# A Helical Minibinder at the Surface of Enoyl-CoA Hydratase

The starting design was a 65-residue minibinder that laid its first and third helices against a bacterial enoyl-CoA hydratase. All structures and binding outcomes described here were computed rather than measured.

Target sequence: MTNGYVAFLLPRSWQEKMTARLDGGRFCHCELMFEQNDDGTWKTVSSLPKTGVRLRHVTLEGSHWVKVPVVVDADLCKAWYALHTGQNYDWLGLVTTKLPFINGHKGKWFCSELVAALLGLSNAGSYGIEDLYRYVKQ

Starting design: RFSRSFRFLIFQIFDYIDELQADSDITRRDYNEPLERVRRALRPSLSPDEAAFLDDLIDEGIRSQ

A model of the two together, with the target as the first chain:
């Protein structure tokens, strides 16, 4: 278990504002920053509607990002992403034991559902972005 | 919050808007008419809250051209 963040994006564009309204909250997107690299960037994972699940190495700086501290299993996040990208490691047992919702969720993720699942939350598919914010902030 | 199926539908409409906007030769009419067709096709099957959301989305999509 390591220290990380869930980063919540405040909407700026008209599409982002409509996305926040669709969610019923103040945010249009979220990302899980699960492991800091030596250069200060973060391994960060989310799911986007058009491109799907992605991992990137970023800092997510700026006033439109609200970062909330979380405890995260960085090794589990790395194992899950390796499995998702088709790298043939024997991770299935670890991932399915730690993230049982993962096997029931076939192919499409809202960002908040993926982040909730990787945090090990029960019923991850029920989390909207505002629901996740309220959970991690408490 | 709107149902999961409605949320996926809305993101499909965002993708369609992006495709229309990427066409550098599209006229304003050729941009607006497809969005009006989407409104007409979907609106009768939507709840009042979903229909109001769709109306706001299509109106903003047209205005943003």
């Amino acid at each position: 278990m390591t220290n990380g963040y869930v980063a919540f994006l405040l909407p700026r564009s008209w599409q982002e504002k409509m996305t926040a309204r669709l969610d019923g909250g103040r945010f249009c997107h979220c990302e899980l920053m699960f492991e800091q690299n030596d250069d200060g960037t973060w391994k960060t994972v989310s799911s986007l509607p058009k491109t799907g699940v992605r991992l990137r190495h970023v800092t997510l700086e700026g006033s439109h990002w609200v970062k909330v501290p979380v405890v995260v299993d960085a090794d589990l996040c790395k194992a899950w992403y390796a499995l998702h990208t088709g790298q043939n490691y024997d991770w299935l047992g670890l991932v399915t034991t730690k993230l049982p919702f993962i096997n029931g969720h076939k192919g499409k993720w809202f960002c908040s559902e993926l982040v909730a699942a990787l945090l090990g939350l029960s019923n991850a598919g029920s989390y909207g972005i505002e629901d996740l914010y309220r959970y991690v902030k408490q | 919050r709107f149902s999961r199926s409605f949320r996926f539908l809305i993101f499909q409409i965002f993708d369609y808007i992006d495709e229309l906007q990427a066409d550098s030769d599209i006229t304003r009419r050729d941009y607006n008419e497809p969005l009006e067709r989407v409104r007409r096709a979907l609106r009768p099957s939507l709840s009042p809250d979903e229909a109001a959301f769709l109306d706001d989305l299509i109106d903003e999509g047209i205005r943003s051209q």

Helix 1 set a row of phenylalanines and isoleucines against a helical stretch of the target, from Trp14 to Leu22, and against target loops bearing Pro49 and Phe110. Helix 3 lay alongside, over target Trp14, Met18, Arg21 and Leu22. Salt bridges accompanied this largely nonpolar face, including those from binder Arg4 to target Glu113 and from binder Asp56 to target Arg21. Each design was compared with the parent sequence, meaning the best one up to that point, and its edits were kept only if it improved on that parent.

## The face over target Trp14 to Leu22

The first design combined Ile17→Leu, beside target Trp14, with Phe53→Ala, at a ring that covered target Met18, Arg21 and Leu22. The pair was predicted to destabilize the complex. Leu17 still met the tryptophan, but Ala53 scarcely reached its neighbors, the binder shifted, and its Asp18 lost a hydrogen bond to target Gln15. A methyl group probably could not fill the space left by the ring.

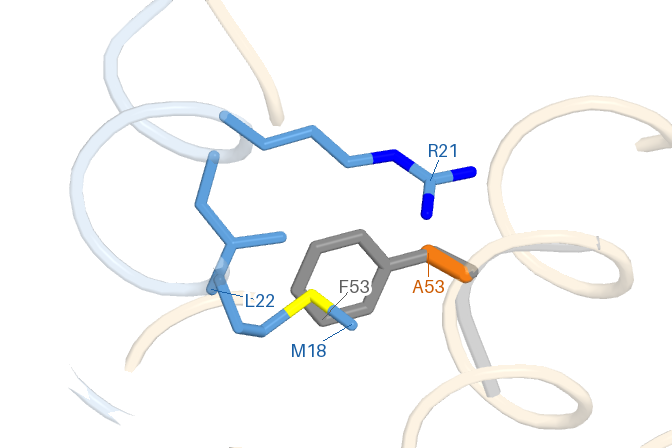
Phe53→Ala by target Met18, Arg21 and Leu22, with the old binder laid onto the new pose (old side chain gray, new orange, target blue). The close-ups each come from a single predicted structure, whose polar contacts are dashed; the text goes by what most predictions agree on, which may be fewer bonds.

Phe2→Tyr and Arg7→Met altered two neighbors of target Leu22, while Asp56→Asn neutralized the partner of target Arg21. The computed complex became less stable. Tyr2 gained a backbone hydrogen bond to target Leu22 and Met7 reached target Asp23, but the salt bridge was gone, a loss that may have outweighed those gains.

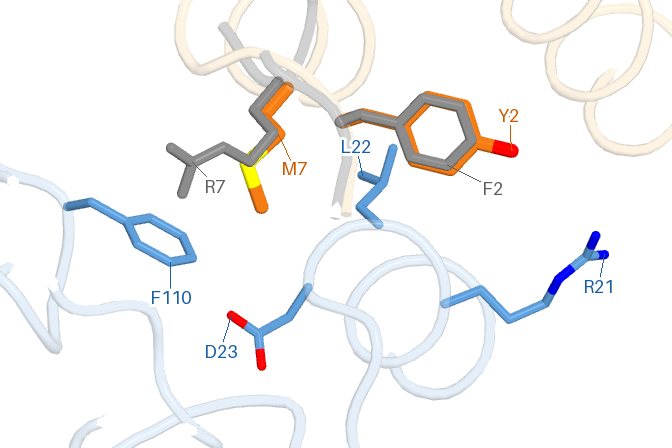
Arg7→Met and Phe2→Tyr near target Arg21, Leu22, Asp23 and Phe110.

Two side chains resting on target Trp14 were exchanged in Ile17→Asp and Glu60→Asp. Strong destabilization was predicted, and the binder could not be placed reliably. Short, charged aspartates plausibly made a poor cover for a broad indole ring.

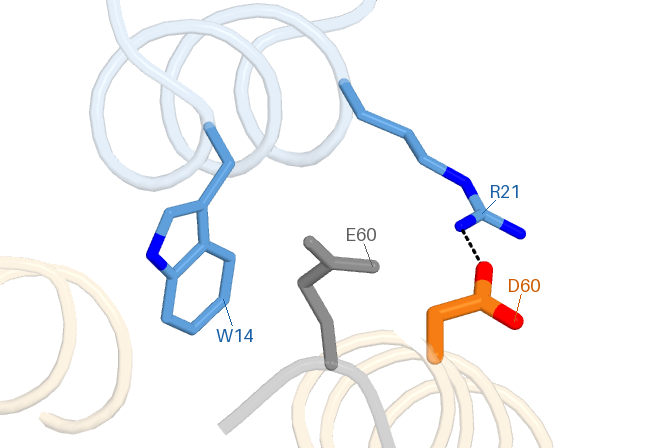
Glu60→Asp beside target Trp14 and Arg21.

## Between the target helix and its loops

Binder Phe11 sat among target Thr19, Leu22, Pro49 and Phe110. Phe11→Glu came with Phe53→Met and Leu57→Ser, both over target Met18, and together they were predicted to destabilize the complex severely. No dependable binding geometry emerged. Burying a carboxylate while thinning the nonpolar face of helix 3 would likely have been costly.

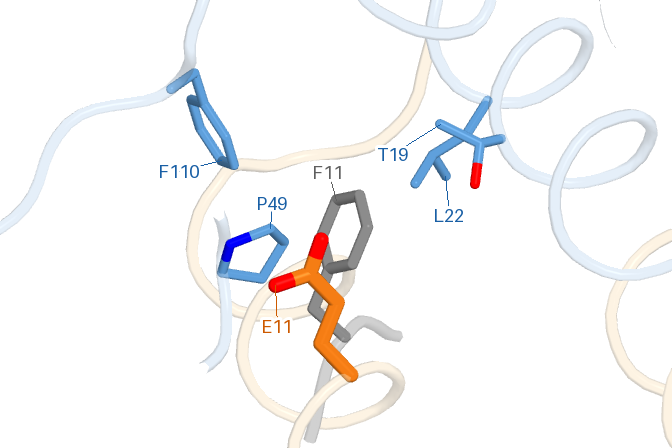
Phe11→Glu, laid onto the parent's pose, among target Thr19, Leu22, Pro49 and Phe110.

Phe11→Tyr added a hydroxyl at the same site, accompanied by Phe53→Asp and Asp56→Tyr at two contacts of target Arg21. Predicted stability fell sharply, leaving the binder's position unresolved. The hydroxyl could not be blamed alone, since the design also put a charge in place of a packing ring and removed a salt bridge partner.

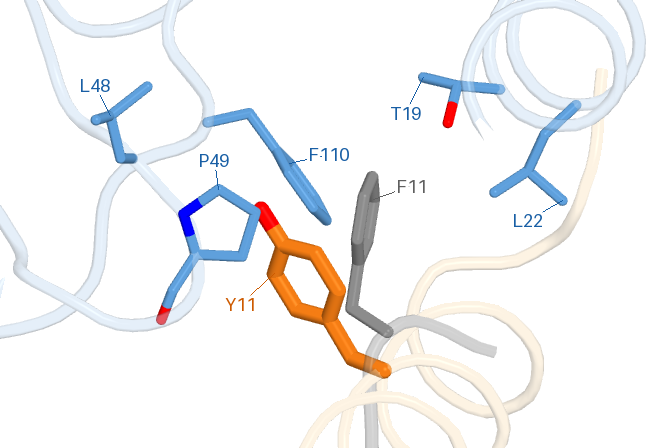
Phe11→Tyr, laid onto the parent's pose, near target Thr19, Leu22, Pro49 and Phe110.

Another design carried Phe8→Asn, at a ring against target Lys108 and Phe110, with Ile10→Phe over target Leu22 and Leu57→Pro over target Met18. It was predicted to destabilize the complex greatly and gave no trustworthy arrangement. Proline may have disrupted helix 3, and asparagine offered little in place of aromatic packing.

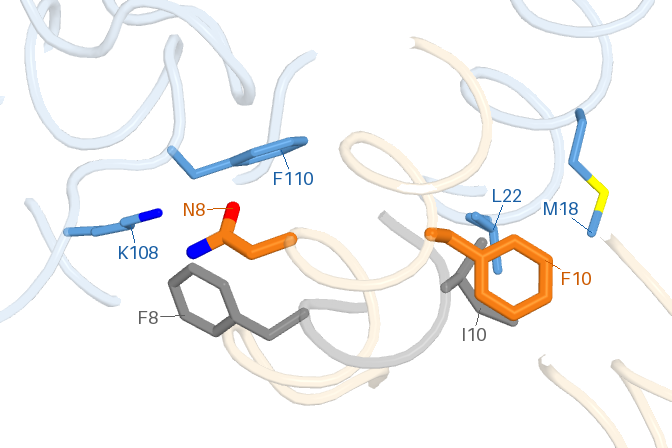
Ile10→Phe and Phe8→Asn with target Met18, Leu22, Lys108 and Phe110.

## The binder's N-terminal end and the target loops

Besides pairing with target Glu113, binder Arg4 hydrogen-bonded to target His105 and the backbone of target Lys108. Arg4→Leu was made with Phe2→Gln and Phe11→Leu, both at rings touching target Leu22. The modelled complex was far less stable and had no well-defined pose. Leucine could supply none of arginine's polar bonds, although the missing rings may also have mattered.

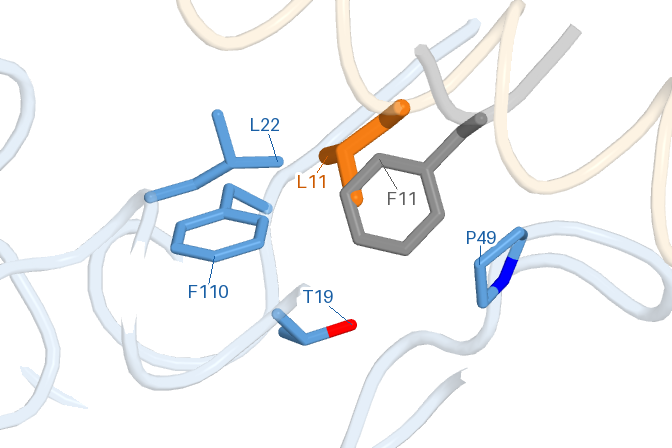
Phe11→Leu among target Thr19, Leu22, Pro49 and Phe110.

Arg4→Val and Asp56→Tyr replaced the partners of target Glu113 and Arg21, while Phe11→Trp enlarged the ring beside target Pro49. The prediction was a large destabilization, with the binder's placement uncertain. Lost charge pairing and crowding by the indole were both plausible causes.

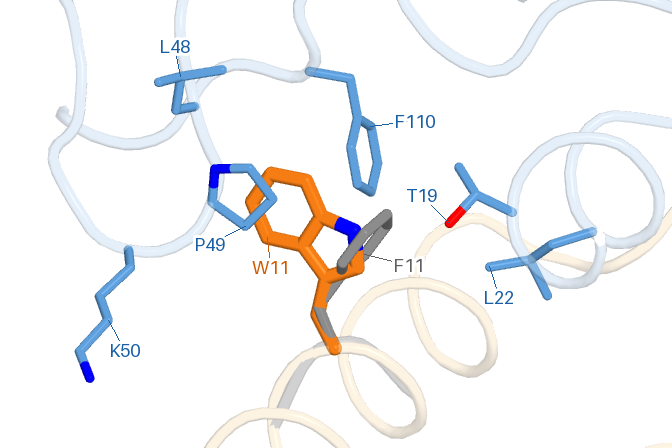
Phe11→Trp, laid onto the parent's pose, near target Thr19, Leu22, Pro49 and Phe110.

Phe2→Tyr, beside target Leu22, was next paired with Ser24→Pro, at a loop position without a lasting target contact. This combination was predicted to stabilize the complex and became the parent sequence. Tyr2 kept the leucine contact, while binder Arg1 lost its packing against target Gly128. The contacts did not explain the gain, though proline may have stiffened the loop.

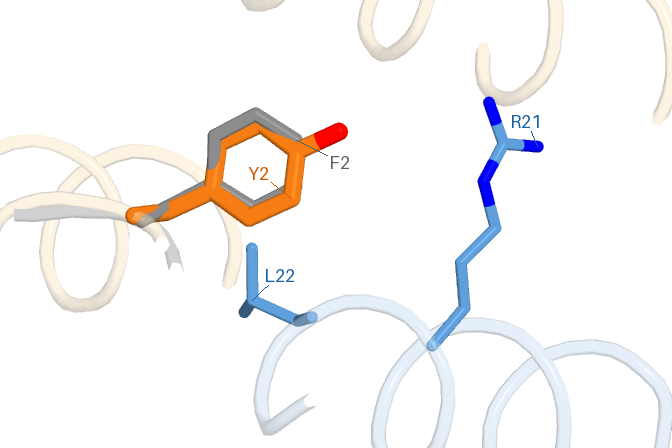
Phe2→Tyr beside target Arg21 and Leu22.

In the new parent, Asp18 bonded to target Gln15 and Lys50. Asp18→Glu was combined with Arg4→Phe, at the bridge to target Glu113, and Phe53→Trp, over target Met18, Arg21 and Leu22. These edits strongly destabilized the predicted complex, and no reliable contacts could be read. A phenyl ring could not reproduce arginine's bonds, and the other two side chains may have been too large.

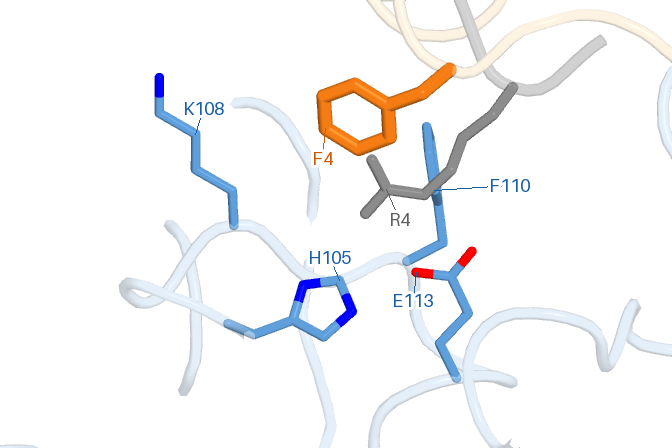
Arg4→Phe near target His105, Lys108, Phe110 and Glu113.

Arg4→Leu and Phe8→Leu changed two neighbors of target Phe110, and Phe53→Glu changed the ring over target Met18. A steep loss of stability was computed, without a settled pose. The likely difficulty was a double mismatch, with a hydrocarbon at a polar site and a charge at a mostly nonpolar one.

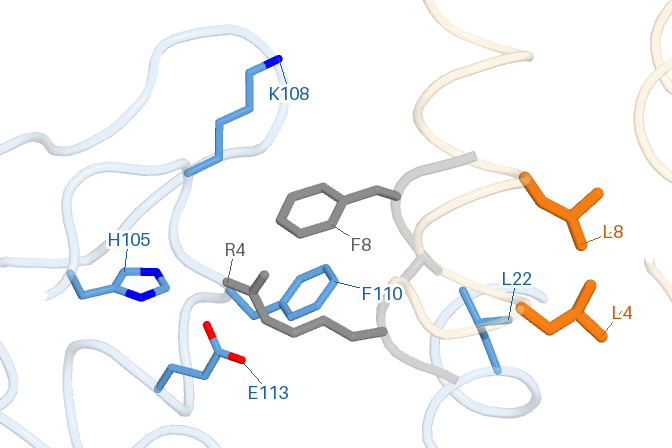
Arg4→Leu and Phe8→Leu, laid onto the parent's pose, near target His105, Lys108, Phe110 and Glu113.

Arg7→Lys, between target Leu22 and Phe110, came with Leu57→Val, over target Met18, and Arg28→Pro, at a helix 2 position with no regular target partner. The edits were predicted to stabilize the complex, and all three entered the parent sequence. Lys7 and Val57 kept their predecessors' contacts, so the interface offered no clear explanation. An effect of proline on the binder's own fold was one possibility.

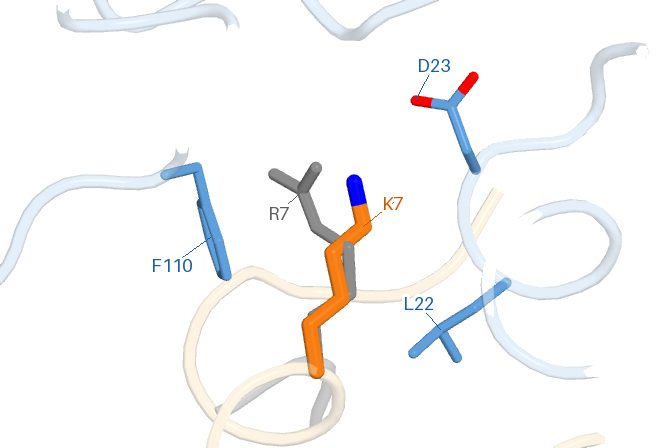
Arg7→Lys beside target Leu22, Asp23 and Phe110.

## Around target Trp14 and Gln15

Arg1→Trp altered a terminal residue that by then had no persistent contact, and Ile17→Glu altered a neighbor of target Trp14. The design was predicted to destabilize the complex. Glu17 kept the tryptophan contact and added a hydrogen bond to target Gln15, which perhaps failed to repay the cost of stripping water from a carboxylate.

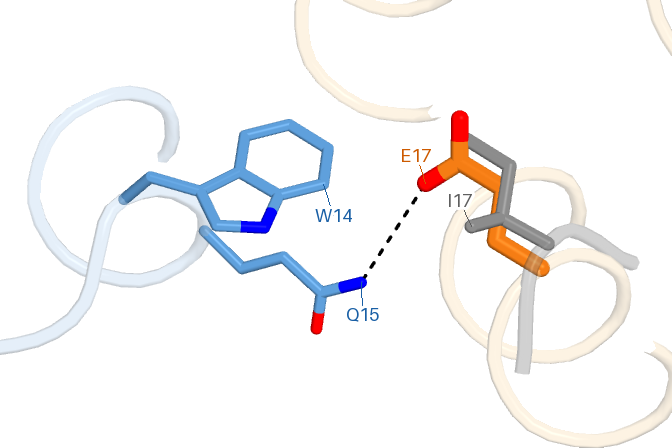
Ile17→Glu beside target Trp14 and Gln15.

Binder Phe14 lay against target Trp14, Gln15 and Met18. Phe14→Tyr was introduced with Arg4→His and Asp56→Asn, at the bridges to target Glu113 and Arg21. Computed stability dropped substantially. Tyr14 hydrogen-bonded to target Thr19 and the backbone of target Gln15 but left the tryptophan and methionine. His4 held a hydrogen bond to target Glu113, yet both salt bridges disappeared. The new bonds apparently did not make up for the lost packing and charge pairing.

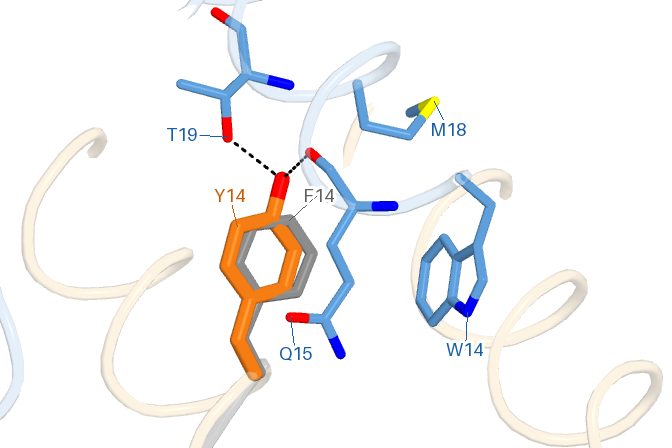
Phe14→Tyr among target Trp14, Gln15, Met18 and Thr19.

Arg4→Met, opposite target Glu113, was joined by Val57→Phe and Glu60→Ser, at the contacts with target Met18 and Trp14 respectively. The three were predicted to destabilize the complex heavily, and no credible pose remained. Methionine lacked the charge for a salt bridge, and the reshaped helix 3 may have fitted poorly.

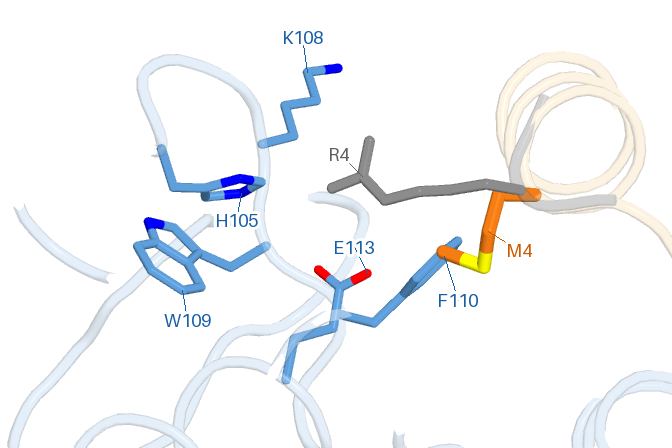
Arg4→Met, laid onto the parent's pose, near target His105, Lys108, Phe110 and Glu113.

Phe14→Tyr, at the ring over target Met18, recurred with Lys7→Val, beside target Leu22 and Phe110, and Asp56→Gln, opposite target Arg21. The predicted destabilization was large. Tyr14 again traded packing for hydrogen bonds, and Gln56 made a hydrogen bond in place of the salt bridge. Val7 kept its contacts, but binder Arg4 and Phe8 came away from target Phe110. Both Tyr14 designs also lacked Asp56, so the two effects could not be separated.

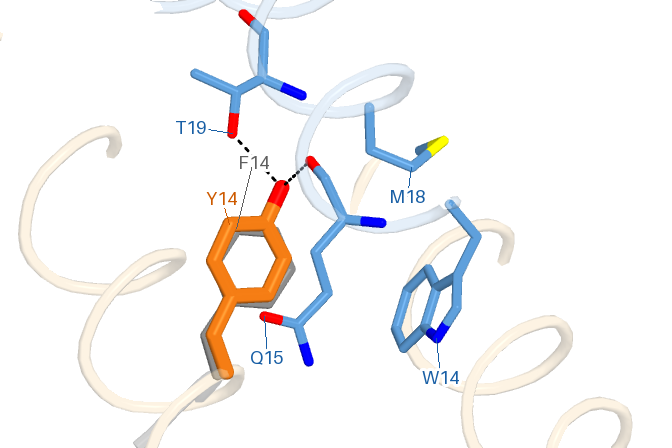
Phe14→Tyr with target Trp14, Gln15, Met18 and Thr19.

Asp18→Glu lengthened the hydrogen-bonding partner of target Gln15, and Gly61→Lys added a side chain where the binder only grazed target Trp14. The complex was predicted to be much less stable. Glu18 switched to a salt bridge with target Lys50, Lys61 found no steady partner, and binder Phe14, Ile17 and Val57 lost packing against target Met18 or Trp14. The longer side chains may have eased the nonpolar surfaces apart.

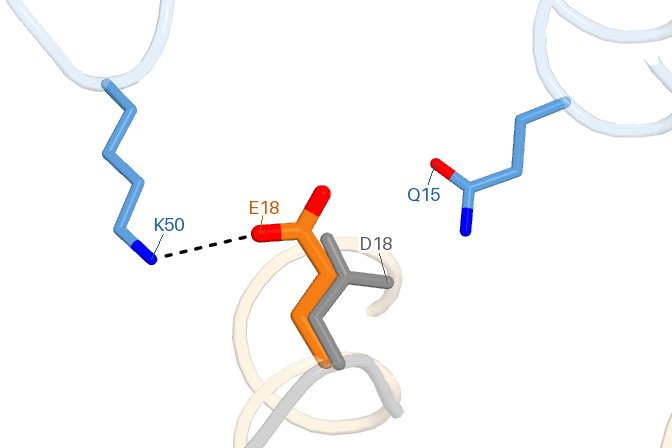
Asp18→Glu near target Gln15 and Lys50.

## Behind the binding face

Pro34→Arg and Val38→Ala in helix 2, with Asp49→Val in helix 3, changed residues that had no sustained contact with the target. They were predicted to stabilize the complex and were retained. None of the new side chains engaged the target, although binder Asp56 gained packing against target Arg21. Arginine and alanine suit helices better than proline and valine, so a better-formed helix 2 was a reasonable inference, but no single edit could be credited.

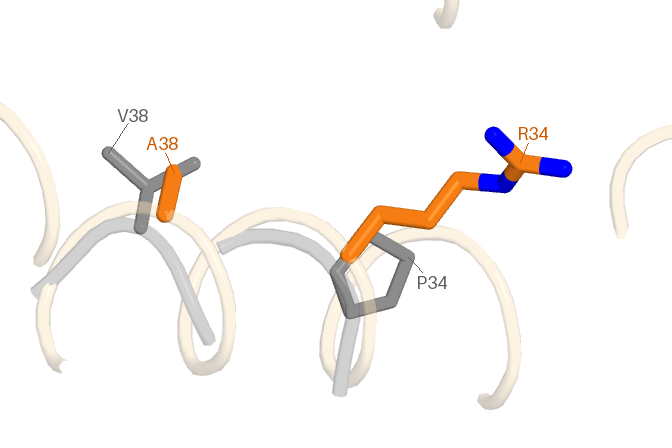
Pro34→Arg and Val38→Ala, with no target residue near enough to be drawn.

## The interface as a whole

This last design was the best overall, with a confidently modelled interface and a complex predicted to be far more stable than at the start. It carried Phe2→Tyr, Arg7→Lys, Ser24→Pro, Arg28→Pro, Pro34→Arg, Val38→Ala, Asp49→Val and Leu57→Val.

Final design: RYSRSFKFLIFQIFDYIDELQADPDITPRDYNERLERARRALRPSLSPVEAAFLDDVIDEGIRSQ

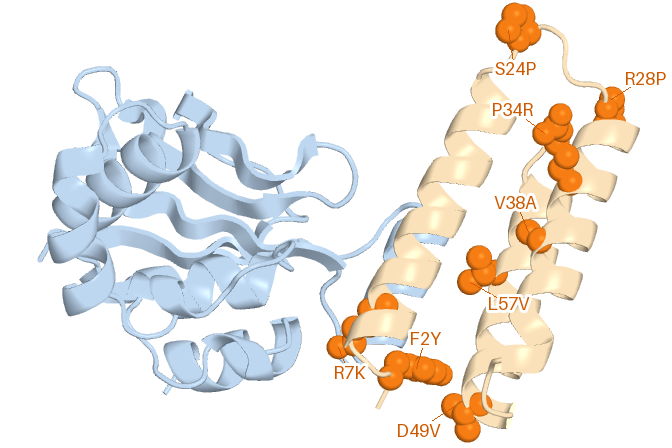
The final complex, with the target pale blue, the binder pale orange and side chains that differ from the start as orange spheres.

The predictions favored a continuous nonpolar face over target Trp14, Met18, Leu22 and Phe110. On the binder this meant phenylalanine at positions 8, 11, 14 and 53, alongside the unedited Phe6, with isoleucine at 10 and 17 and a modest aliphatic side chain at 57. They also favored Arg4 against target Glu113 and the nearby loop, Asp56 against target Arg21, and Asp18 against target Gln15. Binder position 2 accommodated tyrosine, and position 7 lysine. Because edits always came in groups, each of these preferences remained an inference.

The predictions disfavored designs that placed acids or hydroxyls in the nonpolar face, resized its central rings, neutralized either salt bridge or exchanged packing for new polar bonds. The favored designs preserved the interface chemistry and changed the scaffold behind it, with at most conservative edits where the binder met the target.